# Substitutions in a minibinder for the KEOPS complex Pcc1-like subunit

The target is the KEOPS complex Pcc1-like subunit from Halobacteria.

Target sequence: MAITSDNDPEPTTTAVVTIRIPCDTDSDLVTNAEERLSRAEDIDTVTIDDLHGIAPKLSATTITVGITIRWTTTMTDAQVRRRLAEVPGLESIKRIG

Starting binder sequence: PPIYEYYVIYFDKDGILLDYMRAENGPKDILKGKTEDTEYILLVRFNMNTDDPPVLTWYDGNGNEIEVDLSQINARSLGRAIVEIKKLQ

Predicted complex (target, then binder):
């Protein structure tokens, strides 16, 4: 019996990441983080689900956010880490999944 | 000697931004801008001599120091508030 489900989501990843955002932005920090995350290849959409931490400094602010990414294709954990590591300002990946 | 600047940010029960201001007298000013809707108050102390992270202190609407789970705070509201207080610097 083949097991397929029309209810299965698109290839998606949940993660917790820390992003550094320069102080000269006019957009709110969440919108800026979304734009930065969207620059990774193979992302269809990204949603910031919640805020885990914030560290405003004089020159930049780092935020730690829970995110959900819908990819244009199925991704392994290693591929996800590679794509996220190339996000401008990304400091760390605290968790995937 | 360190030069501190203080800012205070007010949030309602849903963690939505209500207001913000410079707190000229530090913690003594945390209640000056509150309204009847204020549930969470964030005091931000910058050391203007360094690029160290500021000290963040949370208070309830009555001015009691508390610990806040950031899930109680709207992420976009907090992100907006930080951008706005930086403009006051």
């Amino acid at each position: 019996m083949a097991i397929t489900s029309d209810n299965d989501p698109e290839p998606t990843t949940t993660a917790v990441v820390t992003i550094r955002i320069p102080c000269d932005t006019d957009s709110d920090l969440v919108t800026n983080a979304e734009e930065r995350l969207s620059r990774a290849e193979d992302i269809d959409t990204v949603t910031i689900d919640d805020l885990h931490g914030i560290a405003p400094k004089l020159s930049a602010t780092t935020i730690t956010v829970g995110i959900t990414i819908r990819w244009t294709t199925t991704m392994t954990d290693a591929q996800v880490r590679r794509r996220l590591a190339e996000v401008p300002g990304l400091e760390s990946i605290k968790r995937i999944g | 000697p360190p030069i501190y600047e203080y800012y205070v940010i007010y949030f309602d029960k849903d963690g939505i931004l209500l207001d913000y201001m410079r707190a000229e007298n530090g913690p003594k000013d945390i209640l000056k801008g509150k309204t009847e809707d204020t549930e969470y108050i964030l005091l931000v102390r910058f050391n203007m001599n360094t690029d160290d992270p500021p000290v963040l202190t949370w208070y309830d609407g009555n001015g009691n120091e508390i610990e806040v789970d950031l899930s109680q705070i709207n992420a976009r509201s907090l992100g907006r508030a930080i951008v706005e207080i930086k403009k006051l610097q």

All structures and binding effects here are computed rather than measured, so experiments might show something different.

## The binder's second helix

What happens to predicted binding when the binder carries tyrosine in place of Gly79?

Result: Binding probably deteriorates sharply. Gly79 only grazes target Asp28 and Leu29, and the mutant cannot be placed reliably on the target. The helix may lie too close to admit a ring. The starting sequence remains the working design.

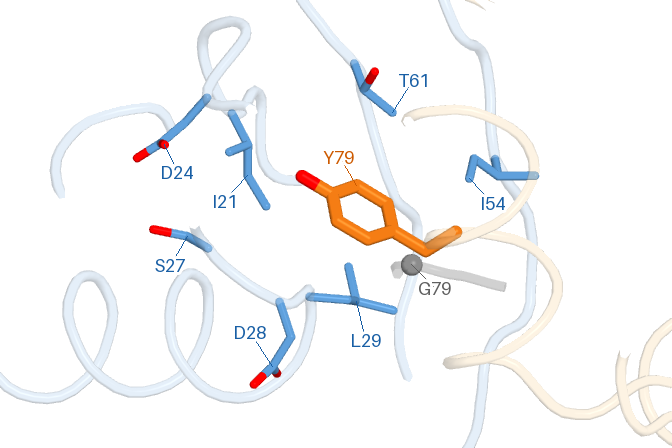
Tyrosine (orange) in place of binder Gly79 (gray), with target residues in blue, including Asp28, Leu29 and Ile54. These views use one predicted model apiece and draw its polar contacts as dashes; the discussion ignores those that don't recur across predictions.

Does tryptophan in place of binder Lys86 make the modelled association less stable?

Result: Yes, it is predicted to become less stable. Lys86 rests against target Cys23 and hydrogen-bonds to the target backbone at Lys57 and Leu58. The mutant has no dependable bound position, perhaps because a rigid ring cannot reproduce the reach of lysine's flexible amine. Lysine stays.

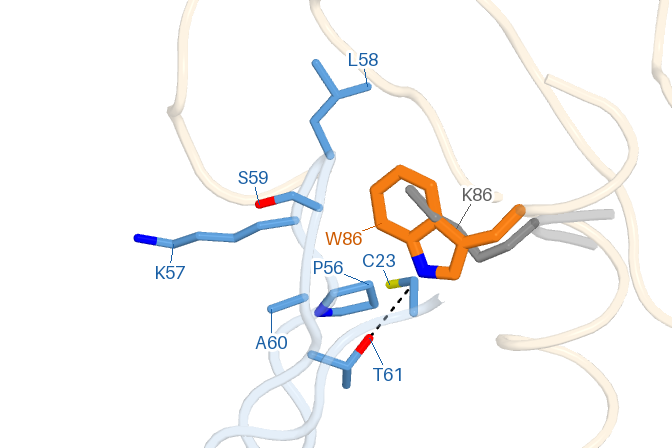
Tryptophan in place of Lys86, with target Cys23, Lys57 and Leu58.

## The binder loop beside target Lys57 and Leu58

Does leucine in place of binder Met48 do anything to predicted binding?

Result: Yes, it is expected to weaken it. Met48 lies against target Leu58, whereas the mutant's placement is uncertain. Both side chains are hydrophobic, and the contacts do not explain the loss. Methionine stays.

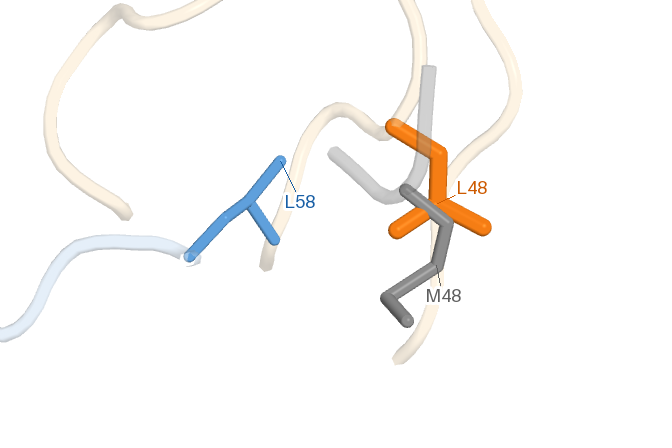
Leucine in place of Met48, with target Leu58.

What happens to predicted binding when the binder carries isoleucine in place of Met48?

Result: Binding probably stays level. Isoleucine only brushes target Leu58. Binder Asp51 loses its hydrogen bond to that residue's backbone, and binder Pro53 leaves target Lys57. A new salt bridge from binder Lys87 to target Asp26 may compensate. The substitution is not kept.

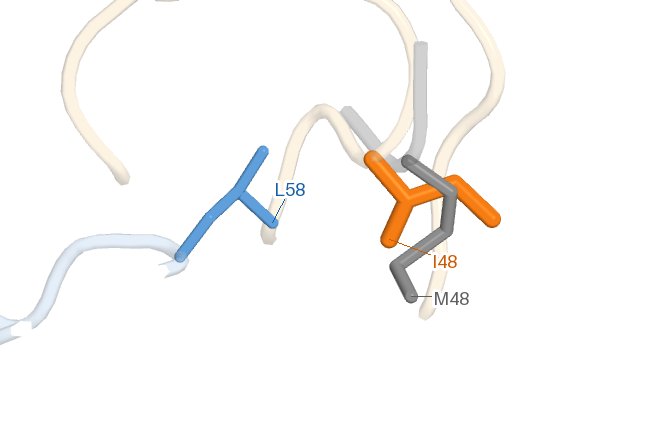
Isoleucine in place of Met48, with target Leu58.

Does tyrosine in place of binder Asp52 make the modelled association less stable?

Result: No, predicted stability is about the same. Asp52 scarcely reaches target Lys57 and tyrosine finds no lasting partner, suggesting that this position contributes little. Binder Pro53 again loses contact with target Lys57. The working design is unchanged.

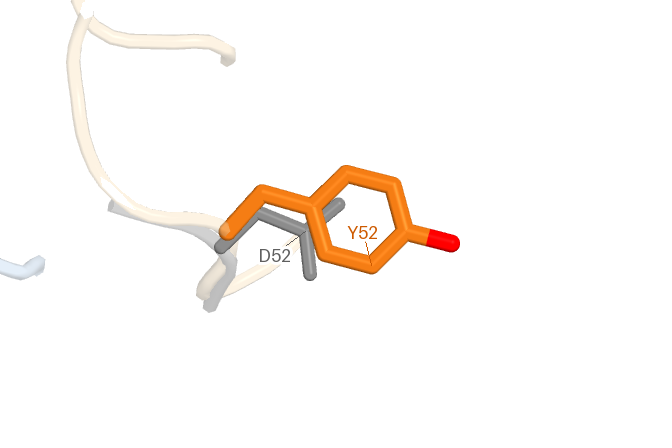
Tyrosine in place of Asp52, with no target residue near enough to draw.

## The helix face toward target Leu29 and Ile54

Does lysine in place of binder Leu78 affect predicted binding at all?

Result: Yes, it is predicted to weaken it. Leu78 nestles against target Leu51 and Ile54, while the mutant has no convincing fit. Burying a charge against these hydrophobic side chains is probably costly. Leucine stays.

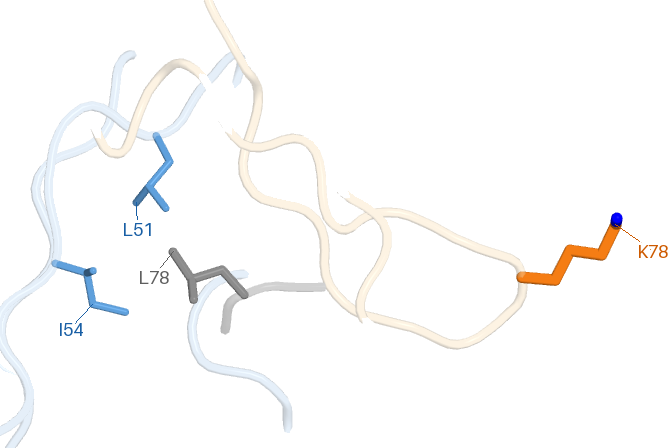
Lysine in place of Leu78, overlaid on the working design's pose, with target Leu51 and Ile54.

What happens to predicted binding when the binder carries threonine in place of Val83?

Result: Binding probably deteriorates. Val83 contacts target Leu29, and the mutant's position on the target is unclear. Threonine has nearly valine's shape but exchanges a methyl for a hydroxyl, so polarity is the likely problem. Valine stays.

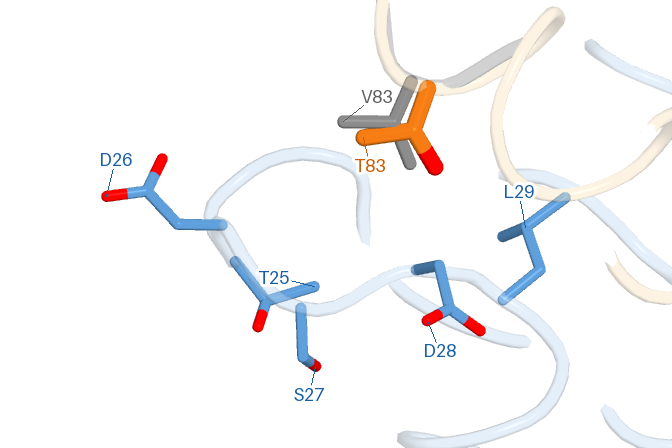
Threonine in place of Val83, with target Thr25 through Leu29.

Does tryptophan in place of binder Gly79 make the modelled association less stable?

Result: Yes, a less stable association is expected. Glycine's light touch on target Asp28 and Leu29 gives way to a complex that cannot be modelled reliably. Crowding is plausible, although the smaller tyrosine fares worse, so size alone does not set the penalty. Glycine stays.

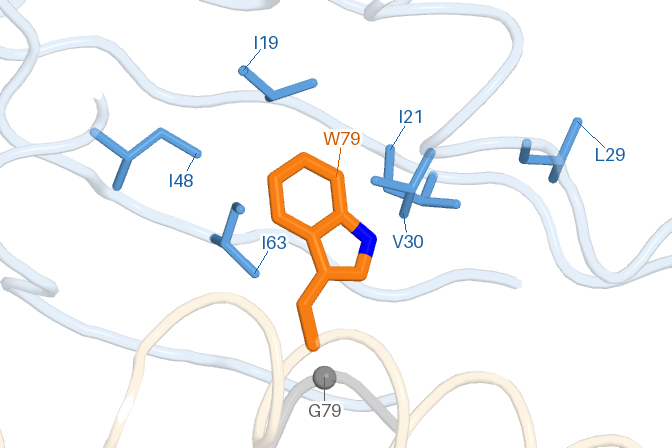
Tryptophan in place of Gly79, with target Ile21, Leu29, Val30 and Ile63.

## Contacts across the loop and helix

Does glutamate in place of binder Pro53 do anything to predicted binding?

Result: Yes, it is predicted to strengthen it greatly. Proline touches target Lys57, while glutamate lies against both target Ala55 and Lys57. A negative charge near lysine and a freer loop backbone may each help, though no salt bridge appears here. This mutant becomes the working design.

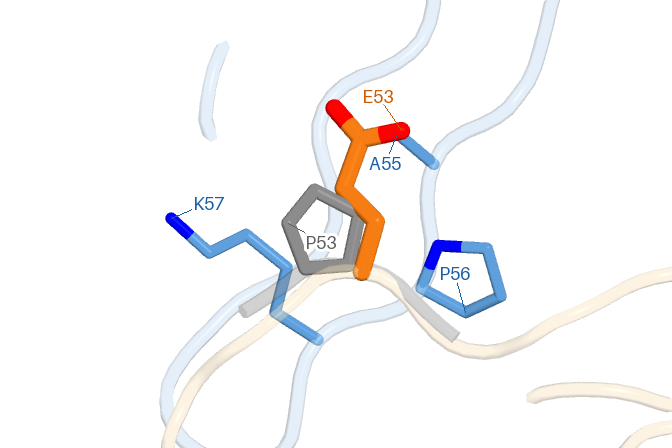
Glutamate in place of Pro53, with target Ala55, Pro56 and Lys57.

What happens to predicted binding when the binder carries arginine in place of Lys86?

Result: Binding probably deteriorates. Arginine preserves the contact with target Cys23 and the hydrogen bonds to the backbone of target Lys57 and Leu58, and also leans on Leu58. These contacts do not account for the decline. Lysine stays.

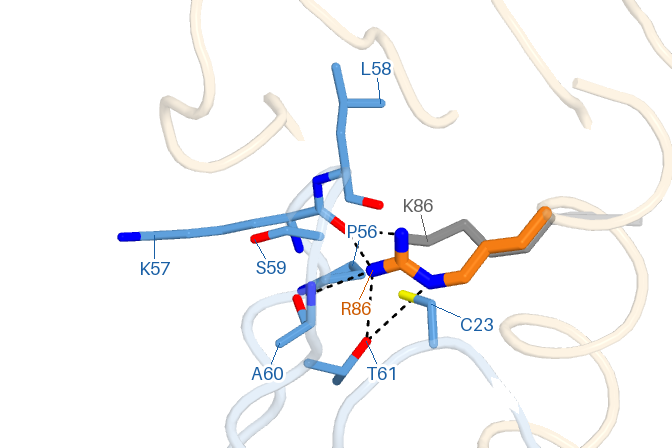
Arginine in place of Lys86, with target Cys23, Lys57, Leu58 and Thr61.

Does valine in place of binder Leu78 make the modelled association less stable?

Result: Yes, computed stability falls. Both residues touch target Leu51 and Ile54, so no lost partner explains it. Valine is shorter and less suited to helices, either of which could matter. Leucine stays.

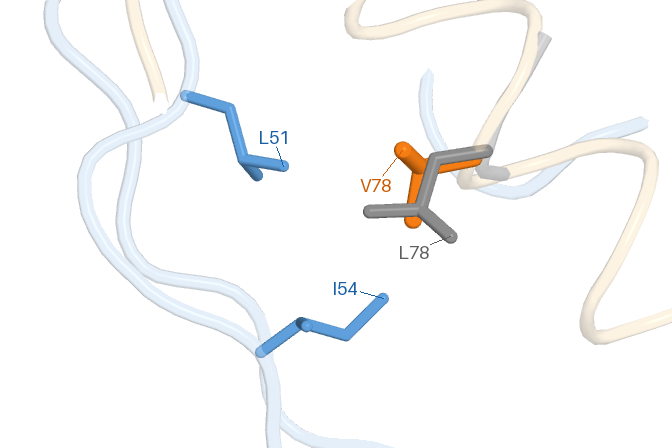
Valine in place of Leu78, with target Leu51 and Ile54.

Does asparagine in place of binder Gly79 affect predicted binding at all?

Result: Yes, it is expected to weaken it severely. Glycine sits lightly against target Asp28 and Leu29, but asparagine yields no trustworthy bound structure. Together with the aromatic mutants, this suggests too little room for even a modest side chain. Glycine stays.

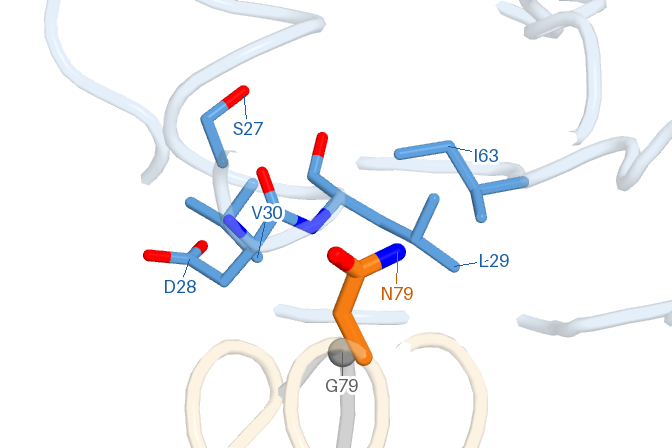
Asparagine in place of Gly79, overlaid on the working design's pose, with target Asp28, Leu29 and Val30.

What happens to predicted binding when the binder carries tyrosine in place of Arg76?

Result: Binding probably stays level. From the helix, Arg76 touches target Val30, hydrogen-bonds to target Thr31 and forms a salt bridge with target Glu34. Tyrosine lies against Val30 and Glu34 and hydrogen-bonds to the latter, apparently an even trade. The working design keeps arginine.

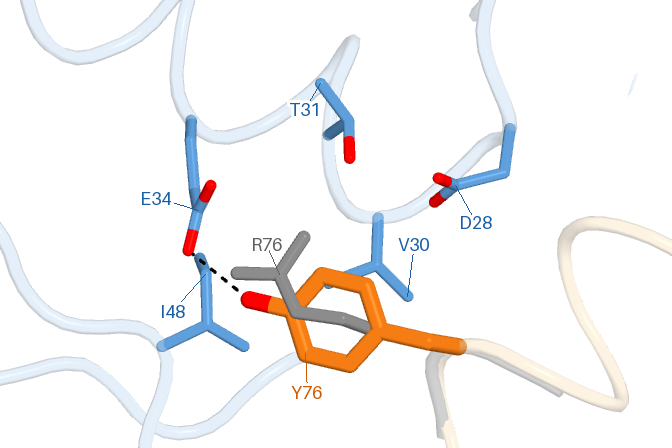
Tyrosine in place of Arg76, with target Val30, Thr31 and Glu34.

## Around the target stretch from Ile54 to Leu58

Does arginine in place of binder Met48 make the modelled association less stable?

Result: Yes, it is predicted to become less stable. Arginine retains little of methionine's contact with target Leu58, and binder Glu53 comes away from target Lys57. Binder Phe46 and Pro54 gain contacts with target Pro56 and Lys57, respectively. Isoleucine loosens the Leu58 contact without a penalty, so arginine's positive charge may be the difficulty. Methionine stays.

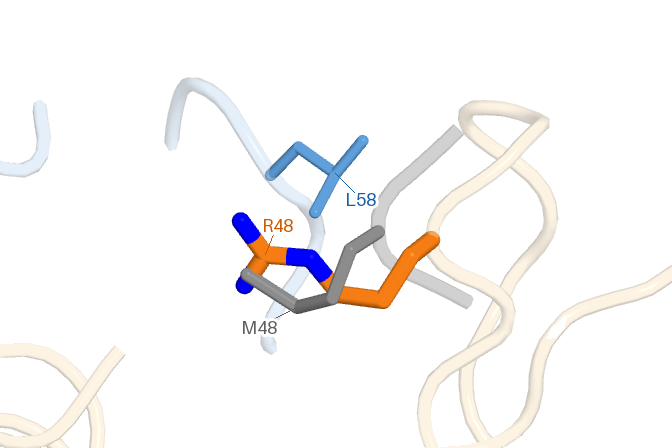
Arginine in place of Met48, with target Leu58.

Does leucine in place of binder Phe46 do anything to predicted binding?

Result: Yes, it is expected to strengthen it. Phe46, on the third strand, rests on target Leu58 in the working design, whereas leucine meets target Pro56. Binder Glu53 trades its packing against target Ala55 and Lys57 for a salt bridge with Lys57. Binder Pro54 gains contact with target Ala55, and binder Leu70 leaves target Gly53. The smaller side chain may let the neighboring loop settle differently. Leu46 joins Glu53 in the working design.

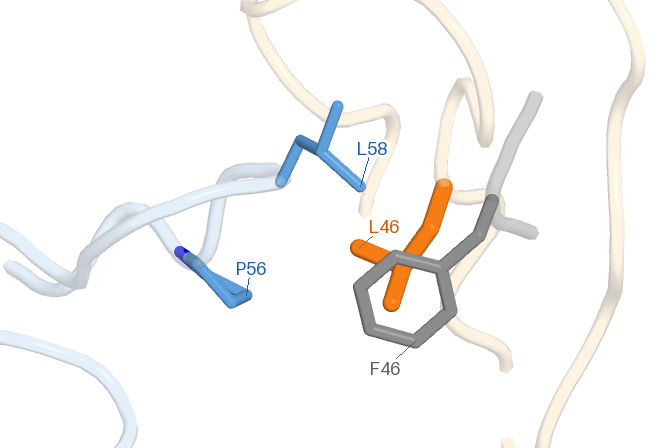
Leucine in place of Phe46, with target Pro56 and Leu58.

What happens to predicted binding when the binder carries methionine in place of Ile82?

Result: Binding probably deteriorates sharply. Ile82 projects from the helix among target Leu29, Ile54, Pro56 and Thr61. Methionine keeps all but Thr61, and binder Lys86 loses its hydrogen bond to the backbone of target Leu58. This site seems to prefer a compact, branched shape. Isoleucine stays.

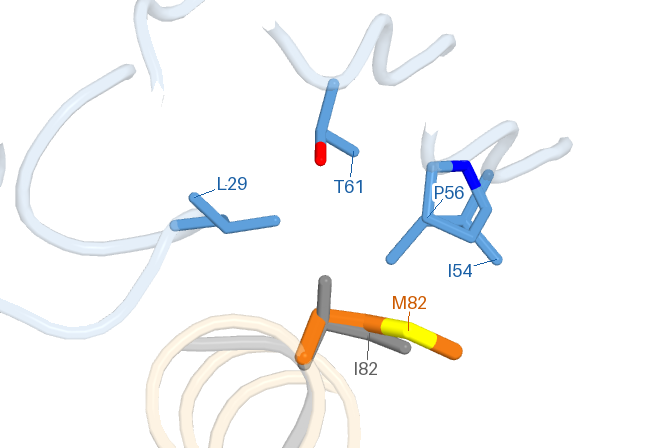
Methionine in place of Ile82, with target Leu29, Ile54, Pro56 and Thr61.

With Leu46 and Glu53 now in the binder, does lysine in place of Leu78 make the modelled association less stable?

Result: Yes, it is predicted to be far less stable. Leu78 here contacts target Ile54, and the lysine mutant again lacks a reliable placement. The loop and strand substitutions apparently do not offset a charge on this hydrophobic patch. Leucine stays.

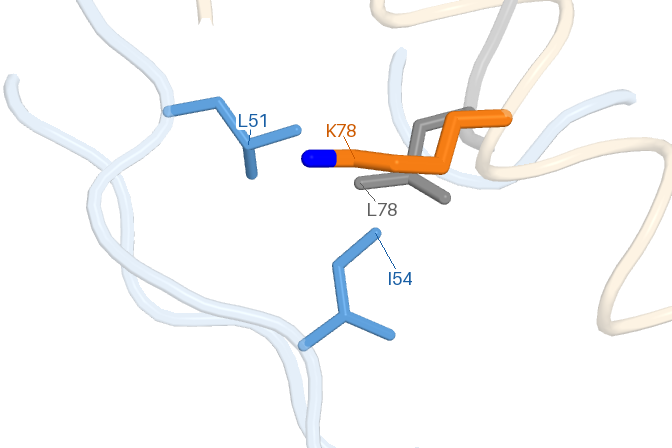
Lysine in place of Leu78, with target Leu51 and Ile54.

Does proline in place of binder Glu53, restoring the starting residue, affect predicted binding at all?

Result: Yes, it is predicted to weaken it. The salt bridge with target Lys57 disappears, and proline makes no persistent contact. Binder Leu56 also leaves target Pro56, while binder Leu78 regains target Leu51. The reversal supports a contribution from glutamate, which stays.

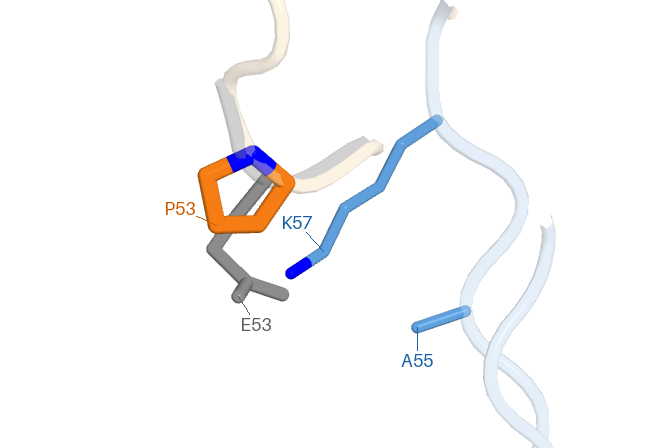
Proline in place of Glu53, with target Ala55 and Lys57.

What happens to predicted binding when the binder carries alanine in place of Pro54?

Result: Binding probably improves greatly. Proline lies against target Ala55 and Pro56. Alanine still touches Pro56 and adds a backbone-to-backbone hydrogen bond with it. Proline lacks the amide hydrogen needed to donate such a bond, which may explain the gain. Binder Leu46 shifts from target Pro56 to Lys57 and Leu58, and binder Asp51 gains contact with Lys57. Binder Glu53 loses its salt bridge, and binder Lys86 its hydrogen bond to target Leu58. Ala54 is kept.

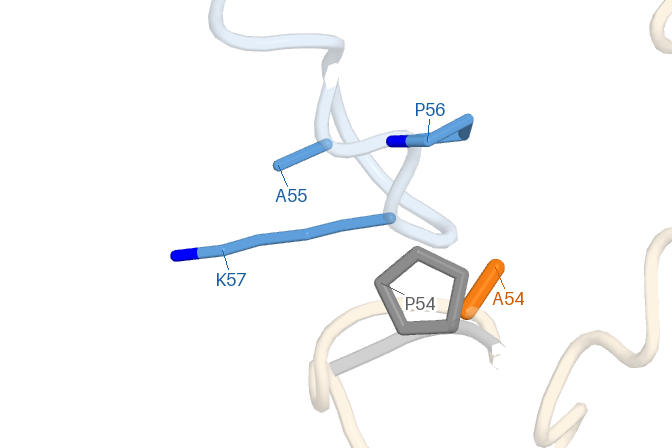
Alanine in place of Pro54, with target Ala55, Pro56 and Lys57.

## The whole interface

The best design carries leucine in place of Phe46, glutamate in place of Pro53 and alanine in place of Pro54. It is predicted to bind far better than the starting design, with a confidently modelled interface.

Final binder sequence: PPIYEYYVIYFDKDGILLDYMRAENGPKDILKGKTEDTEYILLVRLNMNTDDEAVLTWYDGNGNEIEVDLSQINARSLGRAIVEIKKLQ

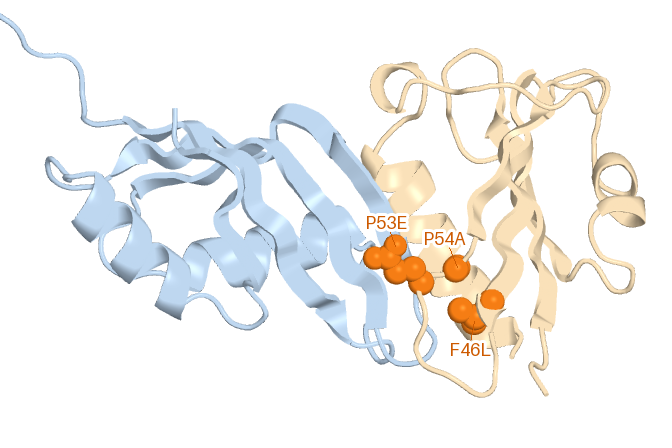
The final complex, with the target pale blue, the binder pale orange and the substituted side chains of Leu46, Glu53 and Ala54 as orange spheres.

What does this target want from a binder?

On the binder's helix, the predictions favor a closely fitted hydrophobic face: Leu78 against target Ile54, Ile82 among target Leu29, Ile54, Pro56 and Thr61, and Val83 against target Thr25 and Leu29. Binder Gly79 comes close enough for a backbone hydrogen bond with target Leu29. On the flanks, lysine is preferred at binder position 86, while position 76 accepts arginine or tyrosine as a partner for target Glu34.

In the binder's third strand and adjoining loop, the predictions favor leucine at 46, methionine or isoleucine at 48, glutamate at 53 and alanine at 54, whose backbone can bond to target Pro56. The Glu53 salt bridge appears dispensable, since the best design lacks it.

The predictions argue against proline at binder positions 53 and 54, leucine or arginine at 48, and added bulk at 79. They also disfavor charge at 78 and polarity at 83. Even conservative helix substitutions, namely valine at 78, methionine at 82 and arginine at 86, are expected to weaken binding.